A lone tyrosine, set in a strand among acidic and aliphatic side chains, marks the binding site on this target, a DUF2249 domain-containing protein from Actinomycetota. A helix and nearby loops complete the surface. The binder is an antibody Fv, numbered sequentially along each chain rather than by an antibody scheme.

Target: MNQPVEILPTAPQPAEPAGHACGCGGHDDADPVLDVRTIPHAIRHATVFGAFDAIAPGGSLVIVAPHAPRPLLAQLAERAPVDVEYLVEGPDAWHVRITRRTVD

Starting design: VH: QVQLQESGPGLVKPSETLSVTCTVSGGPGSVRSQSWGWIRQPPGKGLEWIGSISYSLGTYYNPSLKSRVTISVDTSKNQFSLKLSSVTAADTAVYYCARLTKRISLREGPGPSYTIKHWGQGTLVTVSS VL: DIQMTQSPSTLSASVGDSVTITCRASQSIYSTLAWYQQKPGKAPKLLIYKASSLQSGVPSRFSGSGSGTEFTLTISSLQPDDFATYYCQQDSERPFTFGQGTKLEIK

Predicted starting complex, target first:
């Protein structure tokens, strides 16, 4: 049951002032990416929920999935307010950005 | 980042076929992994949606043009193209290619929405004798 | 097809003013409306999507509101860079029709 999973660092990072001004619109390049194609089916949703819960409000998580992850997205939306953007729409992989909205 | 570049003939004679090609570079995936659109703008006038092609190669054409429009993808060149047949002076316009960005609001309204974050710079095609 | 009607067609204003542009849909499009800015000789640029969501990199003086059939784009504290033509577009159902445009001119 324990297959290696590809987990990227999930620490939310505002633009770092050290060394260079990373473009404020460059948010996409800094987003953590979780490739769920390497995660066993039995733990896939729980792994994604754990990664998502580590994302600060205003932050984003990119999921790489083998199919359009509609059930997973519905469950994530029930955990927190989110915006969803499809970056790649298959046929072999879906790249989906999930942004956790800030609460007013 | 995704970059889009139109190439077209500049001048097309009436009754002939207008053909514009969009070359895609940068970005994740390939032309086959995205949805693409064509929009035109006659000089001094507003924007008109022409049609789109999805990652599944499904095509969706503006009914006002549908009998004259073909949109296709060439995966090997990372390009997609517009052909508009039987052109007249009314088809003189700047032609824009675009990447459609699918966005979802769960439990809200009808289906997914598509917005255009990335546009080509546009190419003018004039229909004249 | 869903008809999109913008008003006014032309709007004159000064730097520092606040302006509002209205877009009406011929049937409900819920919140599936986008706003674009276009400068002469350039491609349109996305400002607002889903009626009120600000696109990344767009200044916060731009805001959108509305749902159903009535939508507004508000630009507060106009800057010289904001004098352009603005288009709304519905993306509720194909074809994804545009409004006819509103030209914002310097007074």
């Amino acid at each position: 049951m324990n297959q290696p999973v590809e987990i990227l660092p999930t620490a939310p990072q505002p633009a770092e002032p050290a060394g260079h001004a990373c473009g404020c619109g460059g948010h996409d390049d800094a987003d953590p990416v979780l490739d769920v194609r390497t995660i066993p089916h039995a733990i896939r949703h729980a792994t994604v929920f754990g990664a998502f819960d580590a994302i600060a409000p205003g932050g984003s998580l990119v999921i790489v999935a083998p199919h359009a992850p509609r059930p997973l997205l519905a469950q994530l939306a029930e955990r927190a307010p989110v915006d969803v953007e499809y970056l790649v729409e298959g046929p072999d992989a879906w790249h989906v950005r999930i942004t956790r909205r800030t609460v007013d | 980042q995704v970059q889009l570049q139109e190439s077209g003939p500049g001048l097309v004679k009436p009754s002939e076929t207008l053909s514009v090609t969009c070359t895609v570079s940068g970005g994740p995936g390939s032309v086959r992994s995205q949805s693409w659109g064509w929009i035109r703008q006659p000089p001094g006038k507003g924007l008109e949606w022409i049609g789109s092609i999805s990652y599944s190669l499904g095509t969706y054409y503006n009914p006002s043009l549908k009998s004259r429009v073909t949109i296709s993808v060439d995966t090997s060149k990372n390009q997609f193209s517009l052909k508009l047949s039987s052109v007249t002076a009314a088809d003189t316009a700047v032609y824009y290619c675009a990447r459609l960005t699918k966005r979802i609001s769960l439990r809200e309204g009808p289906g997914p929405s598509y917005t255009i974050k990335h546009w080509g710079q546009g190419t003018l095609v004039t229909v004249s004798s | 097809d869903i008809q999109m009607t913008q008003s006014p067609s032309t709007l004159s204003a000064s730097v520092g003013d606040s302006v509002t542009i209205t877009c009406r849909a011929s049937q409900s499009i819920y919140s599936t409306l986008a706003w674009y800015q276009q400068k002469p000789g350039k491609a349109p640029k996305l400002l607002i999507y889903k009626a009120s969501s600000l696109q990344s990199g767009v200044p916060s003086r731009f805001s959108g509101s509305g749902s159903g059939t009535e939508f507004t784009l508000t630009i507060s504290s106009l800057q010289p860079d904001d004098f352009a033509t603005y288009y709304c577009q519905q993306d509720s159902e194909r074809p994804f029709t545009f409004g006819q445009g509103t030209k914002l001119e310097i007074k």

Every structure and binding outcome here is predicted by computation, not measured. Each variant is compared with the baseline, the best design so far. Binder residues are labelled heavy or light, and all other residues belong to the target.

Q: Heavy Ile104, in CDR-H3, pairs its backbone with Val84 and rests against Tyr86. What does heavy Ile104Ala do?

A: Affinity is expected to stay about the same, so the baseline stands. Alanine leaves Tyr86 but touches Val84 and keeps the backbone hydrogen bond, which may matter more here than bulk.

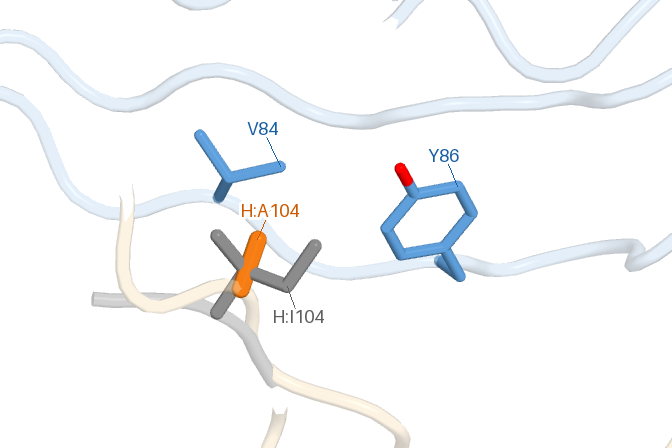
Heavy Ile104Ala beside Val84 and Tyr86, with the old side chain gray, the new one orange and target residues blue. Each close-up shows one of several predicted models, with close polar atoms joined by dashes; only those that persist from model to model count as bonds in the text.

Q: Heavy Lys102, in CDR-H3, pairs its backbone with Tyr86, lies against Tyr86 and Glu89, and forms a salt bridge with Glu89 near the like-charged Arg70. How does heavy Lys102Pro fare?

A: It is expected to be a weaker binder and is dropped. No reliable pose emerges. Proline lacks both the charge and the amide hydrogen used in strand pairing, and either loss could be responsible.

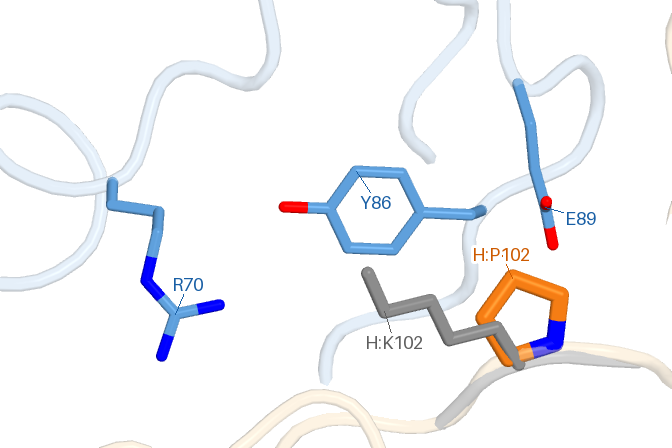
Heavy Lys102Pro with Arg70, Tyr86 and Glu89.

Q: What about heavy Lys102Met, at that same position against Tyr86 and Glu89?

A: This too is expected to reduce affinity and is set aside. The pose is again uncertain. Methionine is long and can pair its backbone normally, so the missing positive charge is the likelier cause.

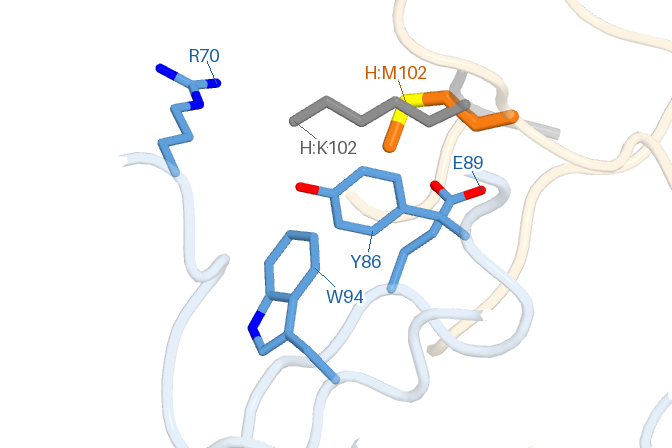
Heavy Lys102Met with Arg70, Tyr86, Glu89 and Trp94.

Q: Heavy Glu108, further along CDR-H3, makes no lasting contact with the target. What follows from heavy Glu108Asp?

A: The substitution is expected to enhance affinity and enters the baseline. The shorter aspartate has no steady partner either, so the contacts do not explain the gain.

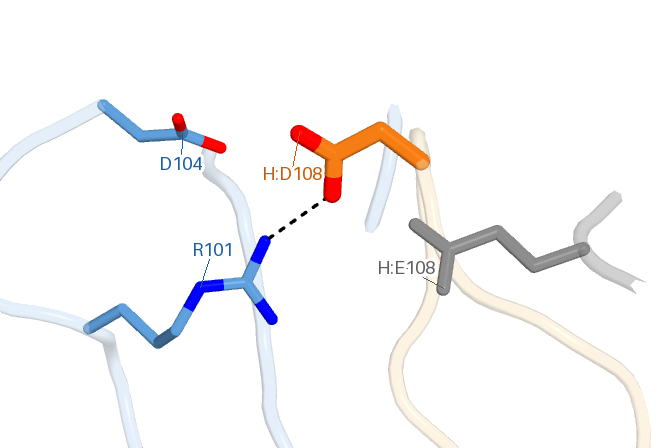
Heavy Glu108Asp with the target's Arg101 and Asp104.

Q: In this baseline, heavy Lys102 still pairs with and leans on Tyr86 near Arg70, but shows no salt bridge to Glu89. What does heavy Lys102Arg do?

A: The variant is expected to be a much stronger binder and becomes the baseline. Arginine keeps those contacts and bridges to Glu89, probably helped by its reach and broad charged tip. Heavy Arg103 also settles against Glu85, and heavy Asp108 gains a backbone hydrogen bond to the target's Arg101.

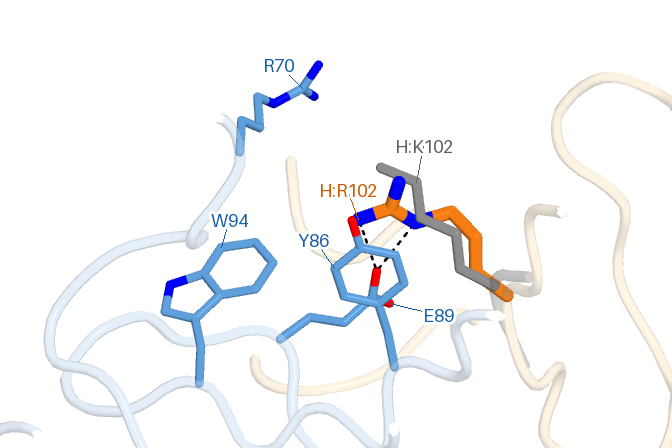
Heavy Lys102Arg with Arg70, Tyr86, Glu89 and Trp94.

Q: Heavy Arg107, in CDR-H3, hydrogen-bonds to the backbone of Ala77 and Glu78, lies across Ala77, Ala80 and Pro81, and has a backbone hydrogen bond to Arg101. What comes of heavy Arg107Gly?

A: Affinity is expected to fall, and arginine stays. Glycine only grazes Ala77. Heavy Asp108 trades its backbone bond to Arg101 for a salt bridge, while light Lys50 loses its bridge to Asp83. The arginine probably secures the loop by bonding to carbonyls at the helix end.

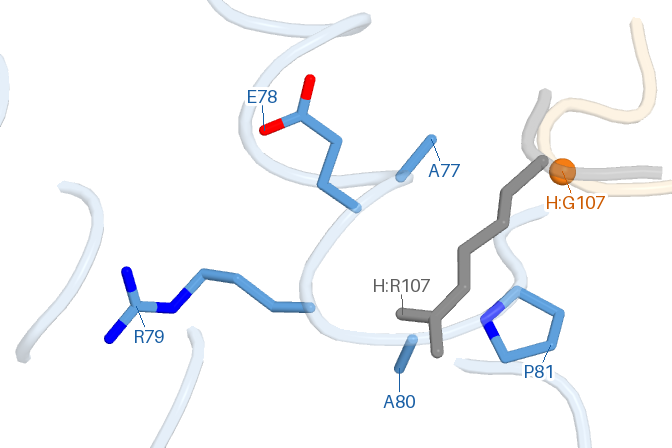
Heavy Arg107Gly with the stretch from Ala77 to Pro81.

Q: Heavy Thr101, in CDR-H3, sits against Glu85. How does heavy Thr101Arg compare?

A: Little change in affinity is expected, and threonine remains. Arginine touches Glu85 and Leu87 and forms a salt bridge with Glu85, but approaches the positive Arg97. Heavy Lys117 loses its own bridge to Glu85, and heavy Pro28 leaves Val88. One charge pair seems simply to replace another.

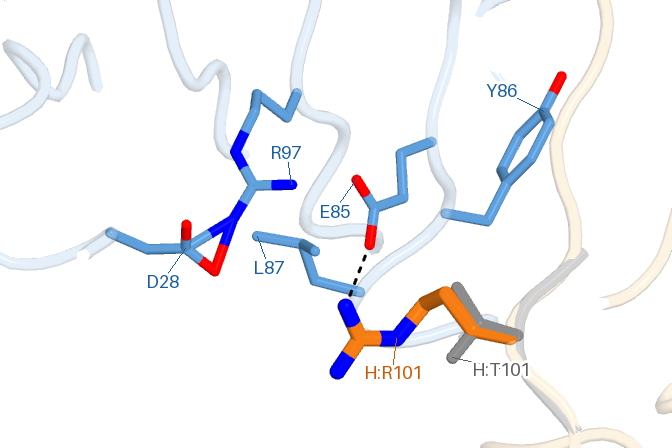
Heavy Thr101Arg with Glu85, Tyr86, Leu87 and Arg97.

Q: Heavy Ser105, in CDR-H3, hydrogen-bonds to Asp83. What is the effect of heavy Ser105Ala?

A: The variant is expected to bind about as well and is not adopted. Alanine merely brushes Val82, Asp83 and Arg101. Hydrogen bonds from heavy Ser35 to Glu89 and heavy Asp108 to Arg101 also disappear, suggesting that these polar links contribute little.

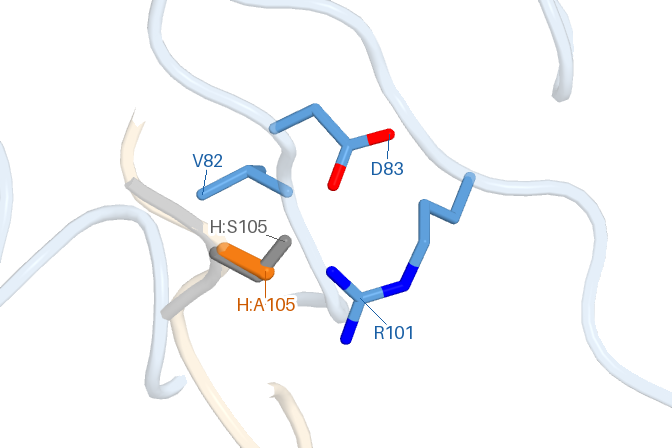
Heavy Ser105Ala with Val82, Asp83 and Arg101.

Q: Heavy Ser33, in CDR-H1, pairs its backbone with Glu89 and hydrogen-bonds to the backbone of Gly90. What happens with heavy Ser33Met?

A: It is expected to reduce affinity sharply and is discarded. The complex cannot be placed with confidence. Methionine lacks the hydroxyl and may be too large for such a close approach to the target's backbone.

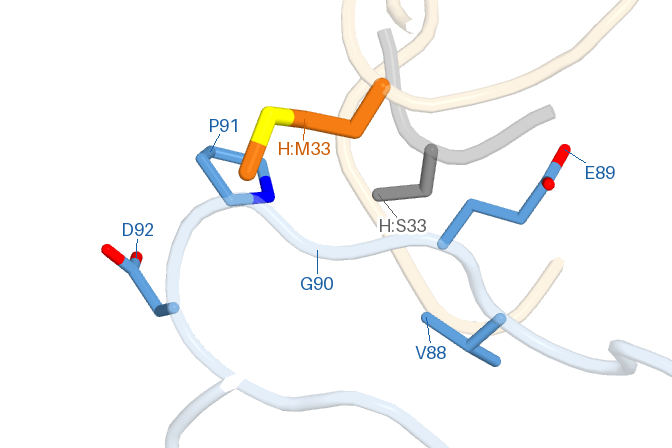
Heavy Ser33Met with the stretch from Val88 to Asp92.

Q: Heavy Gln34, also in CDR-H1, hydrogen-bonds to the backbone of Leu87. How does heavy Gln34His fare?

A: This variant is expected to be a stronger binder and becomes the baseline. Histidine gives up that bond and rests on Val88, while the bonds from heavy Ser35 to Glu89 and heavy Asp108 to Arg101 vanish. A flat ring against a nonpolar side chain may be worth more than those links.

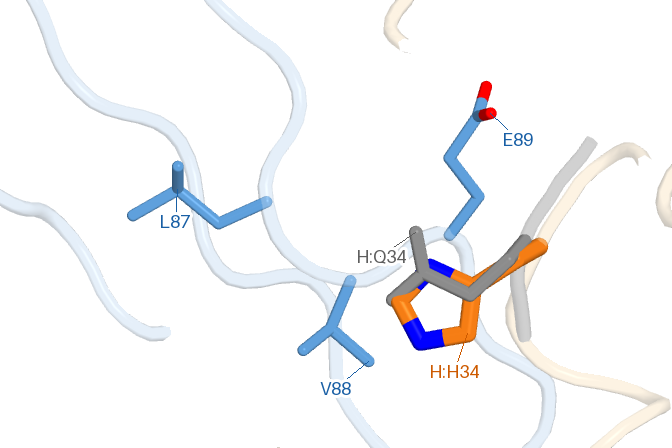
Heavy Gln34His with Leu87, Val88 and Glu89.

Q: With heavy His34 in place, heavy Thr101 still contacts Glu85. What does heavy Thr101Arg do now?

A: Affinity is again expected to be about level, and the baseline holds. Arginine meets Glu85 and Leu87 as before, and heavy Asp108 regains its bond to the target's Arg101. Repulsion from Arg97 may offset the salt bridge to Glu85.

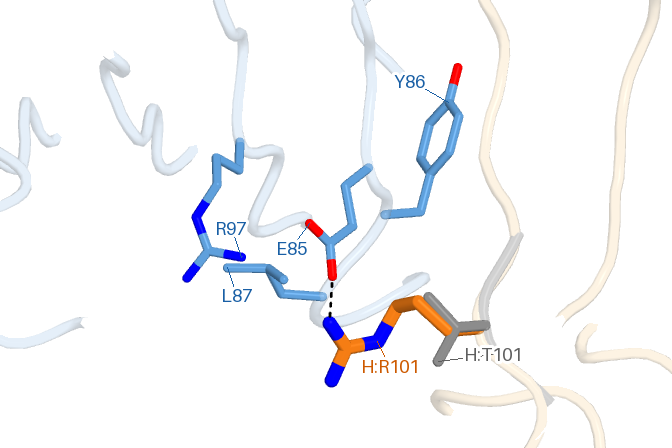
Heavy Thr101Arg with Glu85, Tyr86, Leu87 and Arg97.

Q: Heavy Arg102 pairs with and lies against Tyr86, bridging to Glu89 near Arg70. What results from heavy Arg102Ile?

A: A weaker binder is expected, so arginine is kept. Isoleucine preserves both kinds of contact with Tyr86, and heavy Ser35 gains a backbone hydrogen bond to Glu89, but the salt bridge is gone. As with methionine, a nonpolar side chain apparently cannot stand in for the charge.

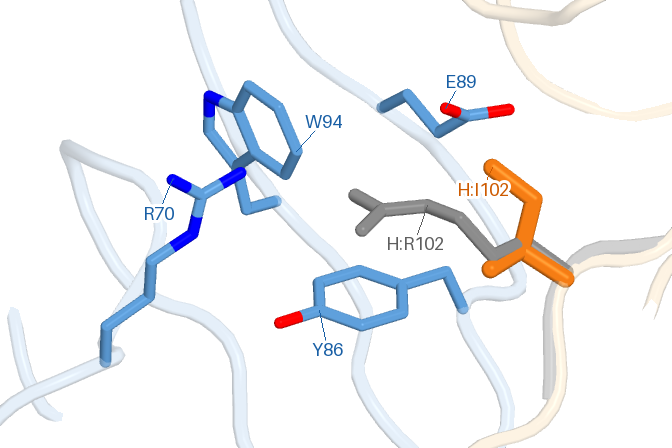
Heavy Arg102Ile with Arg70, Tyr86, Glu89 and Trp94.

Q: Heavy Arg107 covers Ala77, Ala80 and Pro81 and hydrogen-bonds to Ala77, Glu78 and Arg101. What about heavy Arg107Trp?

A: The substitution is expected to reduce affinity greatly and is rejected. Tryptophan lies against Ala77, Ala80, Pro81 and Arg101 but makes none of the hydrogen bonds, and heavy Leu106 loses its backbone bond to Arg101. Together with the glycine result, this suggests that the helix end needs hydrogen-bond donors more than bulk.

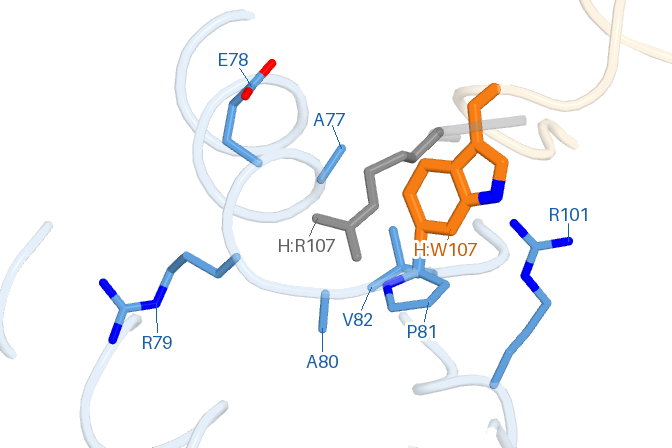
Heavy Arg107Trp with Ala77, Glu78, Ala80, Pro81 and Arg101.

Q: Heavy Tyr55, in CDR-H2, leans on Glu89 and Trp94. How does heavy Tyr55His compare?

A: No real shift in affinity is expected, and tyrosine stays. The smaller ring leaves Trp94 and only skims Glu89, so these contacts appear peripheral.

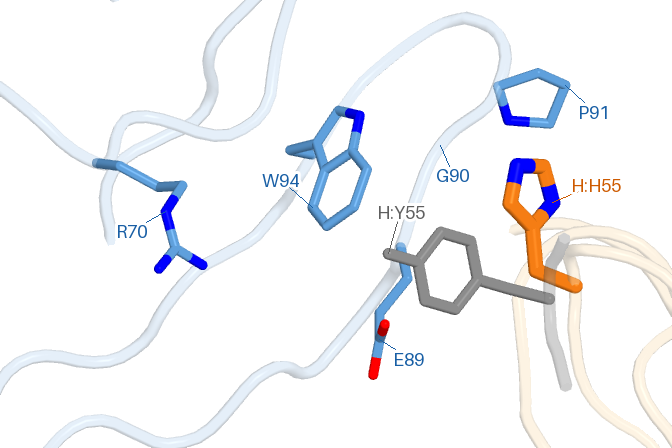
Heavy Tyr55His with Glu89, Gly90, Pro91 and Trp94.

Q: Heavy Leu106, in CDR-H3, nestles among Leu73, Ala77, Val82 and Val84, its backbone hydrogen-bonded to Val82 and Arg101. What does heavy Leu106Ala do?

A: It is expected to be a weaker binder and is not carried forward. Alanine has just glancing contact with Val82 and Arg101. Heavy Arg107 slips off Ala80 and Pro81 and nears the like-charged Arg101. Leucine probably both fills the hydrophobic patch between helix and strand and positions its neighbour.

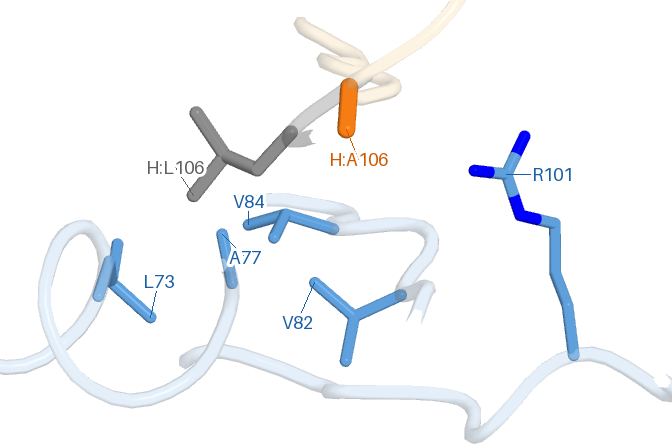
Heavy Leu106Ala with Leu73, Ala77, Val82, Val84 and Arg101.

The best design overall carries heavy Gln34His/Lys102Arg/Glu108Asp with an unchanged light chain. Its interface is modelled with confidence, and it is expected to be a far stronger binder than the starting design.

Final design: VH: QVQLQESGPGLVKPSETLSVTCTVSGGPGSVRSHSWGWIRQPPGKGLEWIGSISYSLGTYYNPSLKSRVTISVDTSKNQFSLKLSSVTAADTAVYYCARLTRRISLRDGPGPSYTIKHWGQGTLVTVSS VL: DIQMTQSPSTLSASVGDSVTITCRASQSIYSTLAWYQQKPGKAPKLLIYKASSLQSGVPSRFSGSGSGTEFTLTISSLQPDDFATYYCQQDSERPFTFGQGTKLEIK

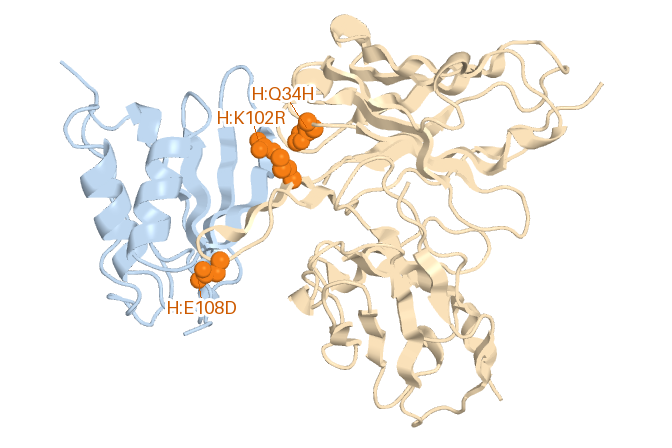
The final complex, with the target pale blue, the binder pale orange and side chains that differ from the start as orange spheres.

For this target, the predictions favor a CDR-H3 that pairs its backbone with Val82, Val84 and Tyr86. Along it, they favor arginine at heavy 102 to reach Glu89, a sizeable hydrophobic residue such as leucine at heavy 106, and arginine at heavy 107 to bond to the helix end. In CDR-H1, they favor a small serine at heavy 33 by Glu89 and Gly90, and histidine at heavy 34 against Val88. Aspartate is preferred to glutamate at heavy 108, for unclear reasons.

Heavy 55, 101, 104 and 105 tolerate the substitutions tried, with no predicted gain from an added positive charge between Glu85 and Arg97. The changes to avoid are an uncharged residue at heavy 102, truncation at heavy 106 or 107, tryptophan at heavy 107, and a long nonpolar side chain at heavy 33.